# Mutating a minibinder against a Phytoplasma DUF2963 domain-containing protein

Target sequence: MKTIIEKFINNGRKKFIGEYDKETETAIKQIHYQPDGTSIKCVYEYDKNNKKPFKKTYYRSDEKILKSVYEYDKATGKLVKYTYYQFDGKTINFVTEYNKNTGNKVKKTHYQSDGKTIRKITEY

Starting binder: MTEEEYERLRRNLFLTGLLRELMVEKGYESEDVLMVLQPVEELMPEMAKDIELAGKYVIEVEEAADQ

Modelled complex:
């Protein structure tokens, strides 16, 4: 059974909205808001088994466009992918990939301004 | 831009540059600064504009180095 929890700051604007599983007392998803109470600052998505975020999405302030995405391995809980977007919030600037067991960088891919053509690849 | 806003911007860019240099000295990449600053932005949302400008500086430095 899912329960919705809302939290507000002193001026009555939203701070975050969380979706929770009542039986496991675990988060499923949290949406955090910018100070204006309407623009999304970030979204956390949780794995039901390990009860940790498997994905965090961050947005540019006042722009409502993508900034970065963190993706975690559900089994180990370690970061496996970091995607950073250009300031248009649509095209990828670079992606860093990590070893799910050690947490060490494995590969970083930088893209050209089109977000599709590889500019360079760094292997670790 | 007010004098106070200019001073804050200048201070922010200086501190970000220092952080980047210290991290690079220890073997991190300049772009790792973006990940270090993310929790700061979460904790201090009123600093979000300043932190995004710092991130832009980091990206511009890295792109210039690739030229």

Every structure and outcome here came from a computer prediction, not from a laboratory measurement.

## A48L, I59H and D66Y

In summary, A48L, I59H and D66Y together were a large predicted setback. In the starting design, the first incumbent, A48 grazed target S61, I59 rested against target Y84, and D66 formed salt bridges with target R119 and K120. Tyrosine could not supply that negative charge, but the mutant had no reliable placement, and no single mutation could be blamed.

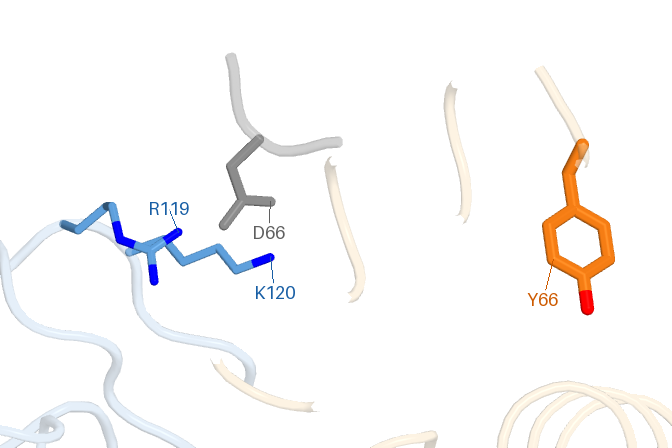
D66Y near target R119 and K120, overlaid on the earlier pose, with the old side chain gray, the new one orange and target residues blue. Here and below, any dashes link polar atoms that lie close in one sampled model; the text follows the consensus of the predictions, so the two can differ.

## L34Y and K56M

L34Y with K56M seemed to hurt predicted binding badly. Binder L34 had nestled against target Y84 and F94, and binder K56 against target F87. The bulkier tyrosine may have crowded that aromatic patch, although the uncertain complex left this open. The incumbent stayed.

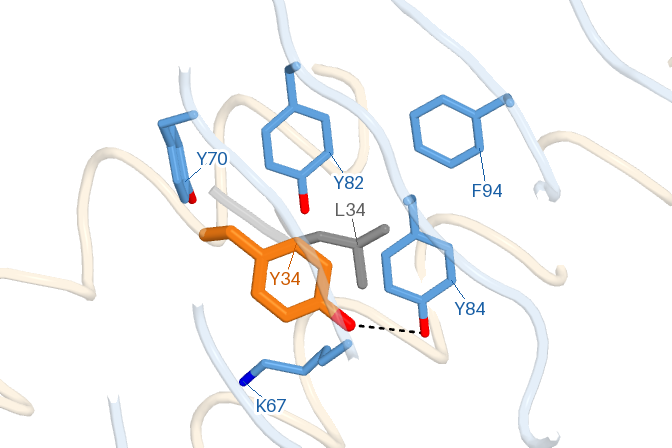
L34Y among target Y70, Y82, Y84 and F94.

## Q38K

Against the Q38K mutant, the incumbent was predicted to remain by far the better binder. Q38, in helix 3, lay against target Y58 and hydrogen-bonded to target K67. Lysine cannot accept a hydrogen bond and would bring positive charge beside K67, a plausible reason why no convincing complex emerged.

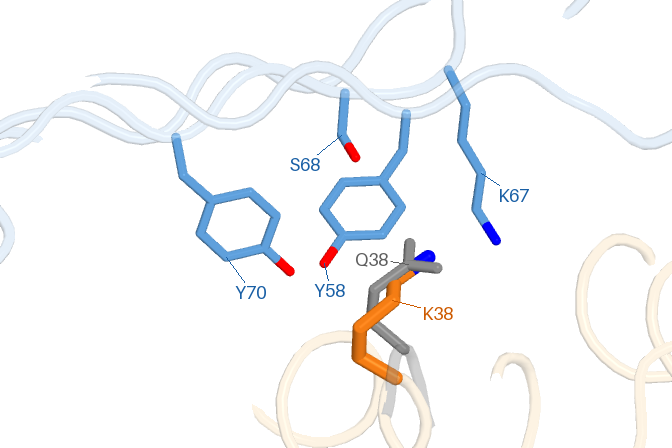
Q38K beside target Y58, K67 and Y70.

## L34T, P45I and I59V

The likely effect of L34T, P45I and I59V was much weaker predicted binding. L34 and I59 both touched target Y84, while the loop residue P45 met target P35. Smaller side chains may have left Y84 poorly covered, and removing proline may have loosened the loop. Neither idea could be checked without a dependable pose, and the mutant was dropped.

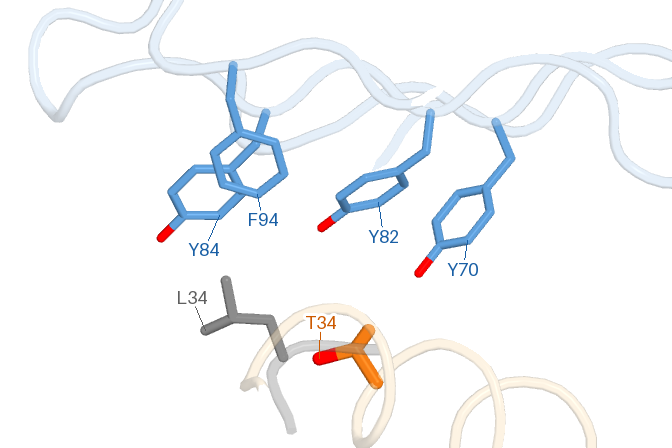
L34T facing target Y82, Y84 and F94.

## E63R

E63R amounted to a predicted improvement and became the incumbent. In helix 4, E63 had hydrogen-bonded to target N93; the arginine instead sat near the like-charged target R119, which did not explain the gain.

The benefit may have come from shifts elsewhere. Binder E52 traded hydrogen bonds to target S61 for salt bridges with target R60 and K67, and binder E62 gained a hydrogen bond to target H110, although binder K49 lost its salt bridge with target D62.

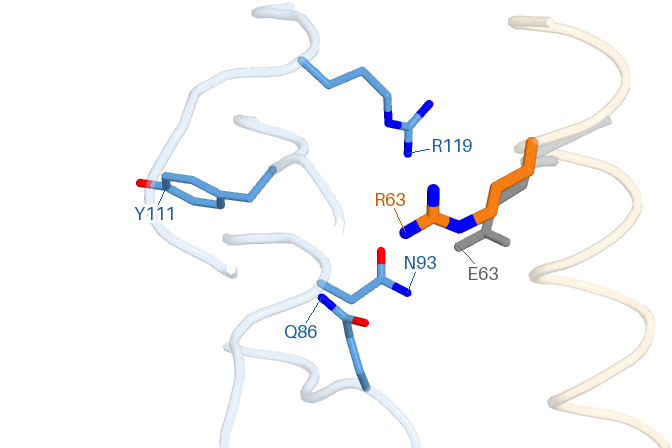
E63R near target N93 and R119.

## E42W and P45F

E42W with P45F appeared very damaging to predicted binding. E42 had hydrogen-bonded to target Y44 and Y58, while P45 now only brushed target P35. Large aromatic rings could have cost both room and the acceptors for those tyrosine hydroxyls. The mutant could not be placed with confidence and was discarded.

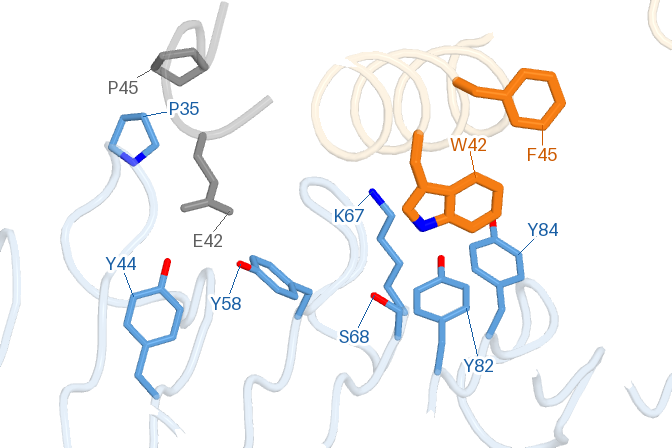
E42W and P45F overlaid on the earlier pose, near target P35, Y44 and Y58.

## E29K, E31R and E42Q

Faced with E29K, E31R and E42Q, the incumbent kept a wide lead in predicted binding. E29 had formed salt bridges with target K105 and K108, E31 had also paired with K108, and E42 had bonded to target tyrosines. Reversing charges beside those lysines probably caused repulsion, though the mutations were not separated and the binding mode was unresolved.

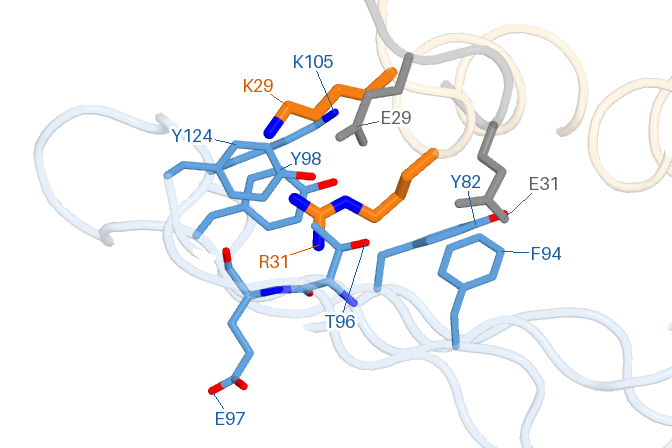
E29K and E31R overlaid on the earlier pose, near target F94, K105 and Y124.

## E29Y

The expected effect of E29Y was far weaker binding, so the incumbent stood. Besides pairing with the target lysines, E29 reached from its loop to lie against target Y124 and hydrogen-bond to it. Tyrosine kept a polar group but no charge, and gave no trustworthy complex, suggesting that the carboxylate mattered.

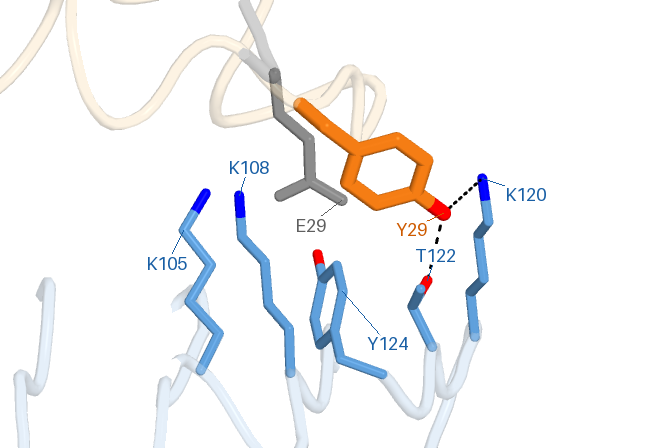
E29Y beside target K105, K108 and Y124.

## E29L

The verdict on E29L was a severe predicted setback, and it was not kept. Leucine might have retained nonpolar contact with target Y124, but could form neither salt bridges nor side-chain hydrogen bonds. Its pose was also unreliable. Since leucine is close to glutamate in size, lost charge seemed a better explanation than bulk.

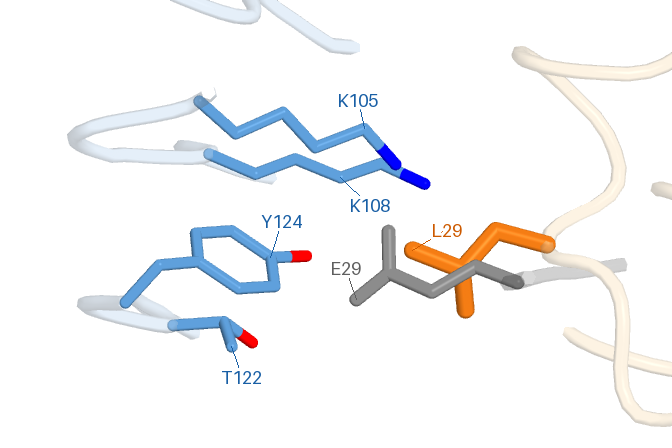
E29L with target K105, K108 and Y124.

## E29A, E31Y and D66A

E29A, E31Y and D66A together seemed to harm predicted binding greatly. They removed acids facing the target's K105 and K108 and its R119 and K120, and altered E31, which also contacted target F94 and H110. No credible arrangement was found, consistent with a need for negative charge, and the incumbent remained.

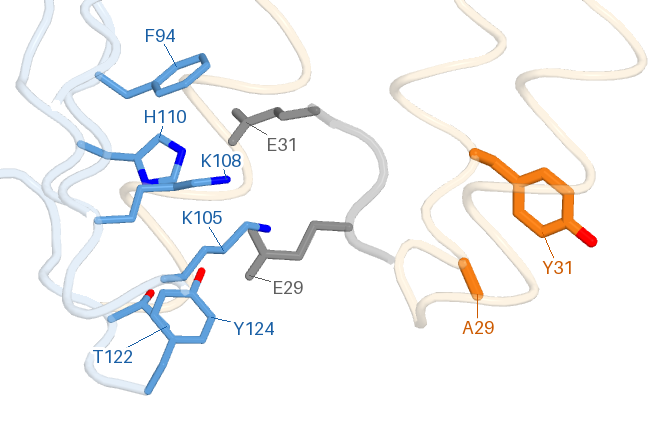
E31Y and E29A overlaid on the earlier pose, near target F94, K105, K108 and H110.

## T16S, P39E and E42D

With T16S, P39E and E42D, the incumbent was outperformed in predicted binding, and all three were carried forward. Binder positions 16 and 39 made no lasting target contact before or after. The shorter D42 kept the hydrogen bond to target Y58, gave up the one to Y44, and gained a salt bridge with target K41.

Elsewhere, binder S30 gained a hydrogen bond to target K108, binder E31 exchanged target H110 for Y82 and T96, and binder K49 left target D62. The new salt bridge may have helped, but E42D was never tested alone.

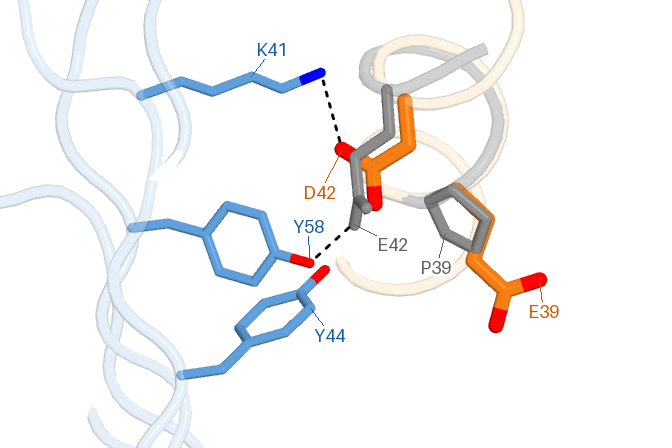
E42D and P39E, shown with target K41, Y44 and Y58.

## Y57F

Y57F was expected to make binding neither stronger nor weaker. Neither ring at this helix 4 position steadily touched the target, so the lost hydroxyl presumably mattered little. The incumbent retained Y57.

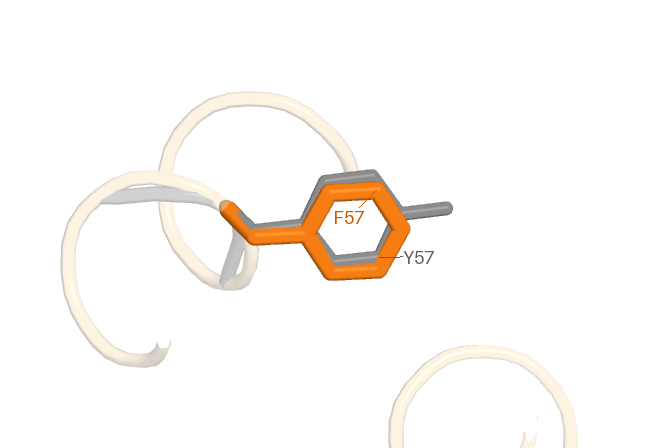
Y57F, with no target residue close enough to be drawn.

## S30V, Q38D and Y57W

Taken together, S30V, Q38D and Y57W were a major predicted setback and were dropped. Valine lacked the hydroxyl with which S30 bonded to target K108. Aspartate might have attracted target K67, but was perhaps too short to reproduce the fit of Q38 against K67 and Y58. Y57 had lain outside the interface. The mutant's position was too uncertain to apportion blame.

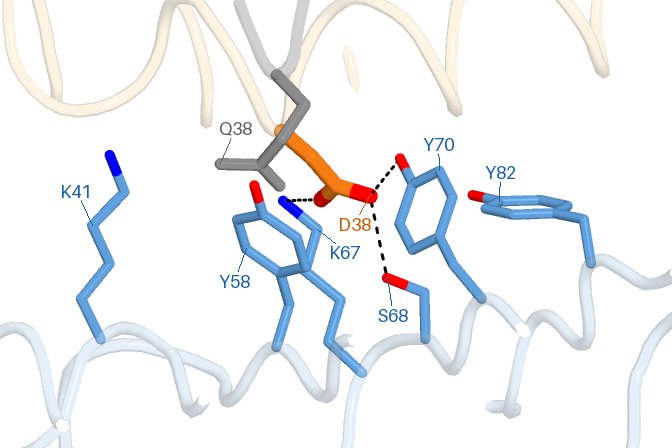
Q38D among target K41, Y58, K67 and Y70.

## E29W, L34W and D66W

E29W, L34W and D66W seemed to hurt modelled binding severely. Tryptophans replaced the acids paired with target K105, K108, R119 and K120, as well as the leucine against target Y84 and F94. Lost charge and added bulk may both have prevented a well-defined complex. The incumbent held.

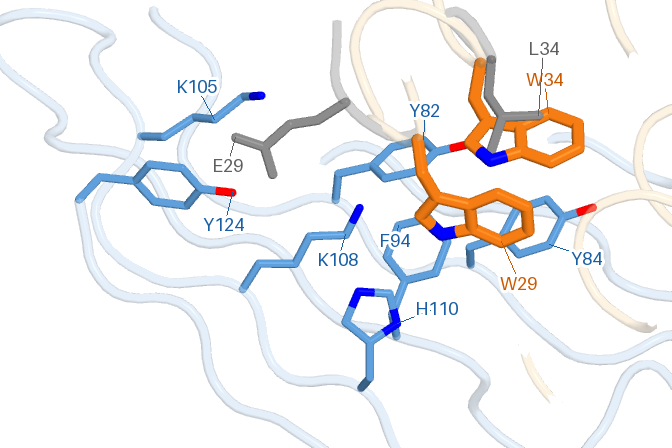
L34W and E29W near target Y84, F94, K105 and K108.

## E29L, M35Y and K56F

Compared with E29L, M35Y and K56F, the incumbent was still much the better predicted binder. Flexible M35 had fitted against target Y70, L79 and Y82, and binder K56 against target F87. Again no pose was dependable. Because E29L alone had already caused a large predicted loss, this mutant said little about the new rings.

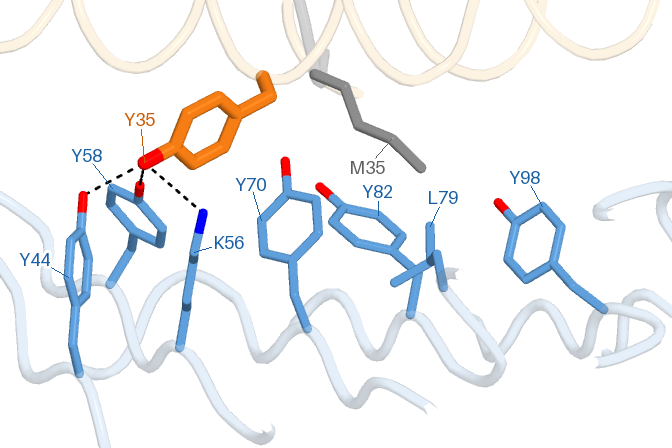
M35Y among target Y70, L79 and Y82.

## L13P and G55A

The likely effect of L13P and G55A was stronger predicted binding, and this mutant became the incumbent. Binder position 13 stayed clear of the target, and A55, like the glycine, only skimmed target Y84 and F87. Binder E41 lost a backbone hydrogen bond to target K41. The contacts thus did not explain the gain. Alanine may have steadied helix 4, but proline usually disrupts helices, and neither mutation was isolated.

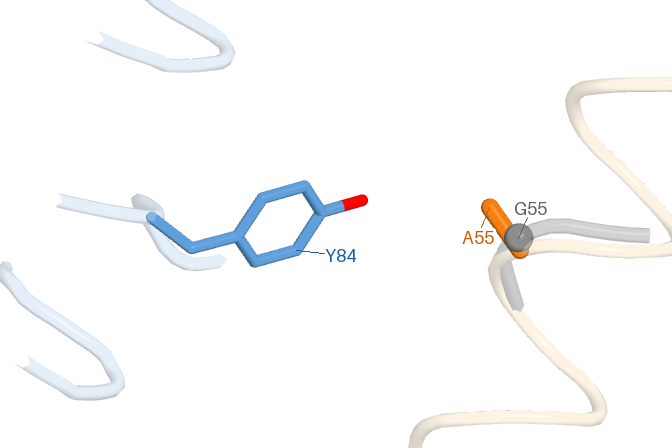
G55A next to target Y84.

## S30D

In sum, S30D was a large predicted setback and was not adopted. The serine had hydrogen-bonded to target K108; the aspartate lay against target F94 without pairing with that lysine. Binder E62 lost its contacts with target K108 and H110, while binder R63 left target R119 and binder E52 gained contacts with target R60 and S61. Another acid among the binder's E29, E31 and D32 may have overcrowded the site with charge.

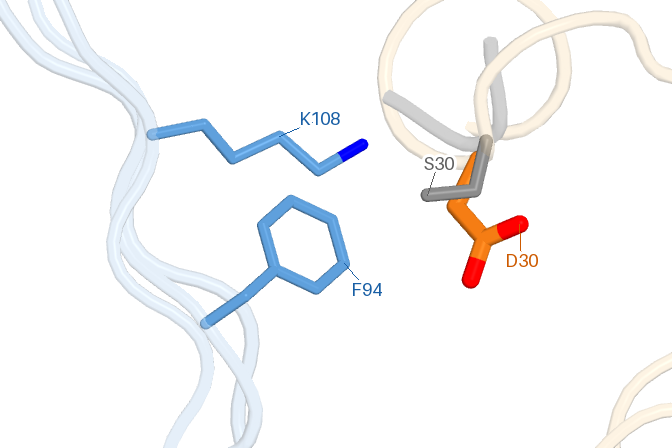
S30D with target F94 and K108.

## The resulting design

The best design carried L13P, T16S, P39E, E42D, G55A and E63R. It had a confidently modelled interface and was predicted to bind far better than the starting design.

Final binder: MTEEEYERLRRNPFLSGLLRELMVEKGYESEDVLMVLQEVEDLMPEMAKDIELAAKYVIEVERAADQ

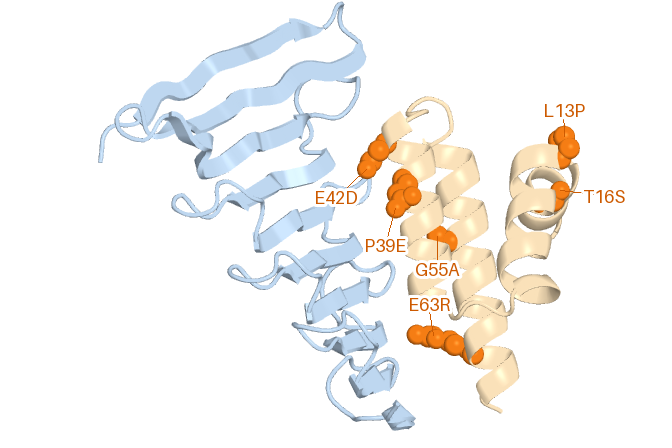
The final complex, with the target pale blue, the binder pale orange and side chains differing from the start as orange spheres.

## What this target wants from a binder

The predictions favored nonpolar contact with the aromatic residues on the target's strands, bordered by acids. Binder L34 and I59 covered target Y84, with L34 also reaching F94. Binder M35 met target Y70, L79 and Y82, and binder K56 met target F87. These were changed only in combinations, so their size limits remained uncertain.

The clearest preference was for glutamate at binder position 29, facing target K105, K108 and Y124. Binder E31, D32 and E62 added acids around those lysines, while binder E41 paired with target K67, D42 with target K41, and D66 with target R119 and K120. Neutral hydrogen-bonding side chains were favored at binder S30 and Q38, and arginine was preferred to glutamate at position 63 despite its like-charged neighbor.

The predictions argued against neutralizing E29, placing lysine at position 38 and, more tentatively, loading the interface with large aromatics. They also warned against adding an acid at position 30: a nearby target lysine did not guarantee a useful salt bridge.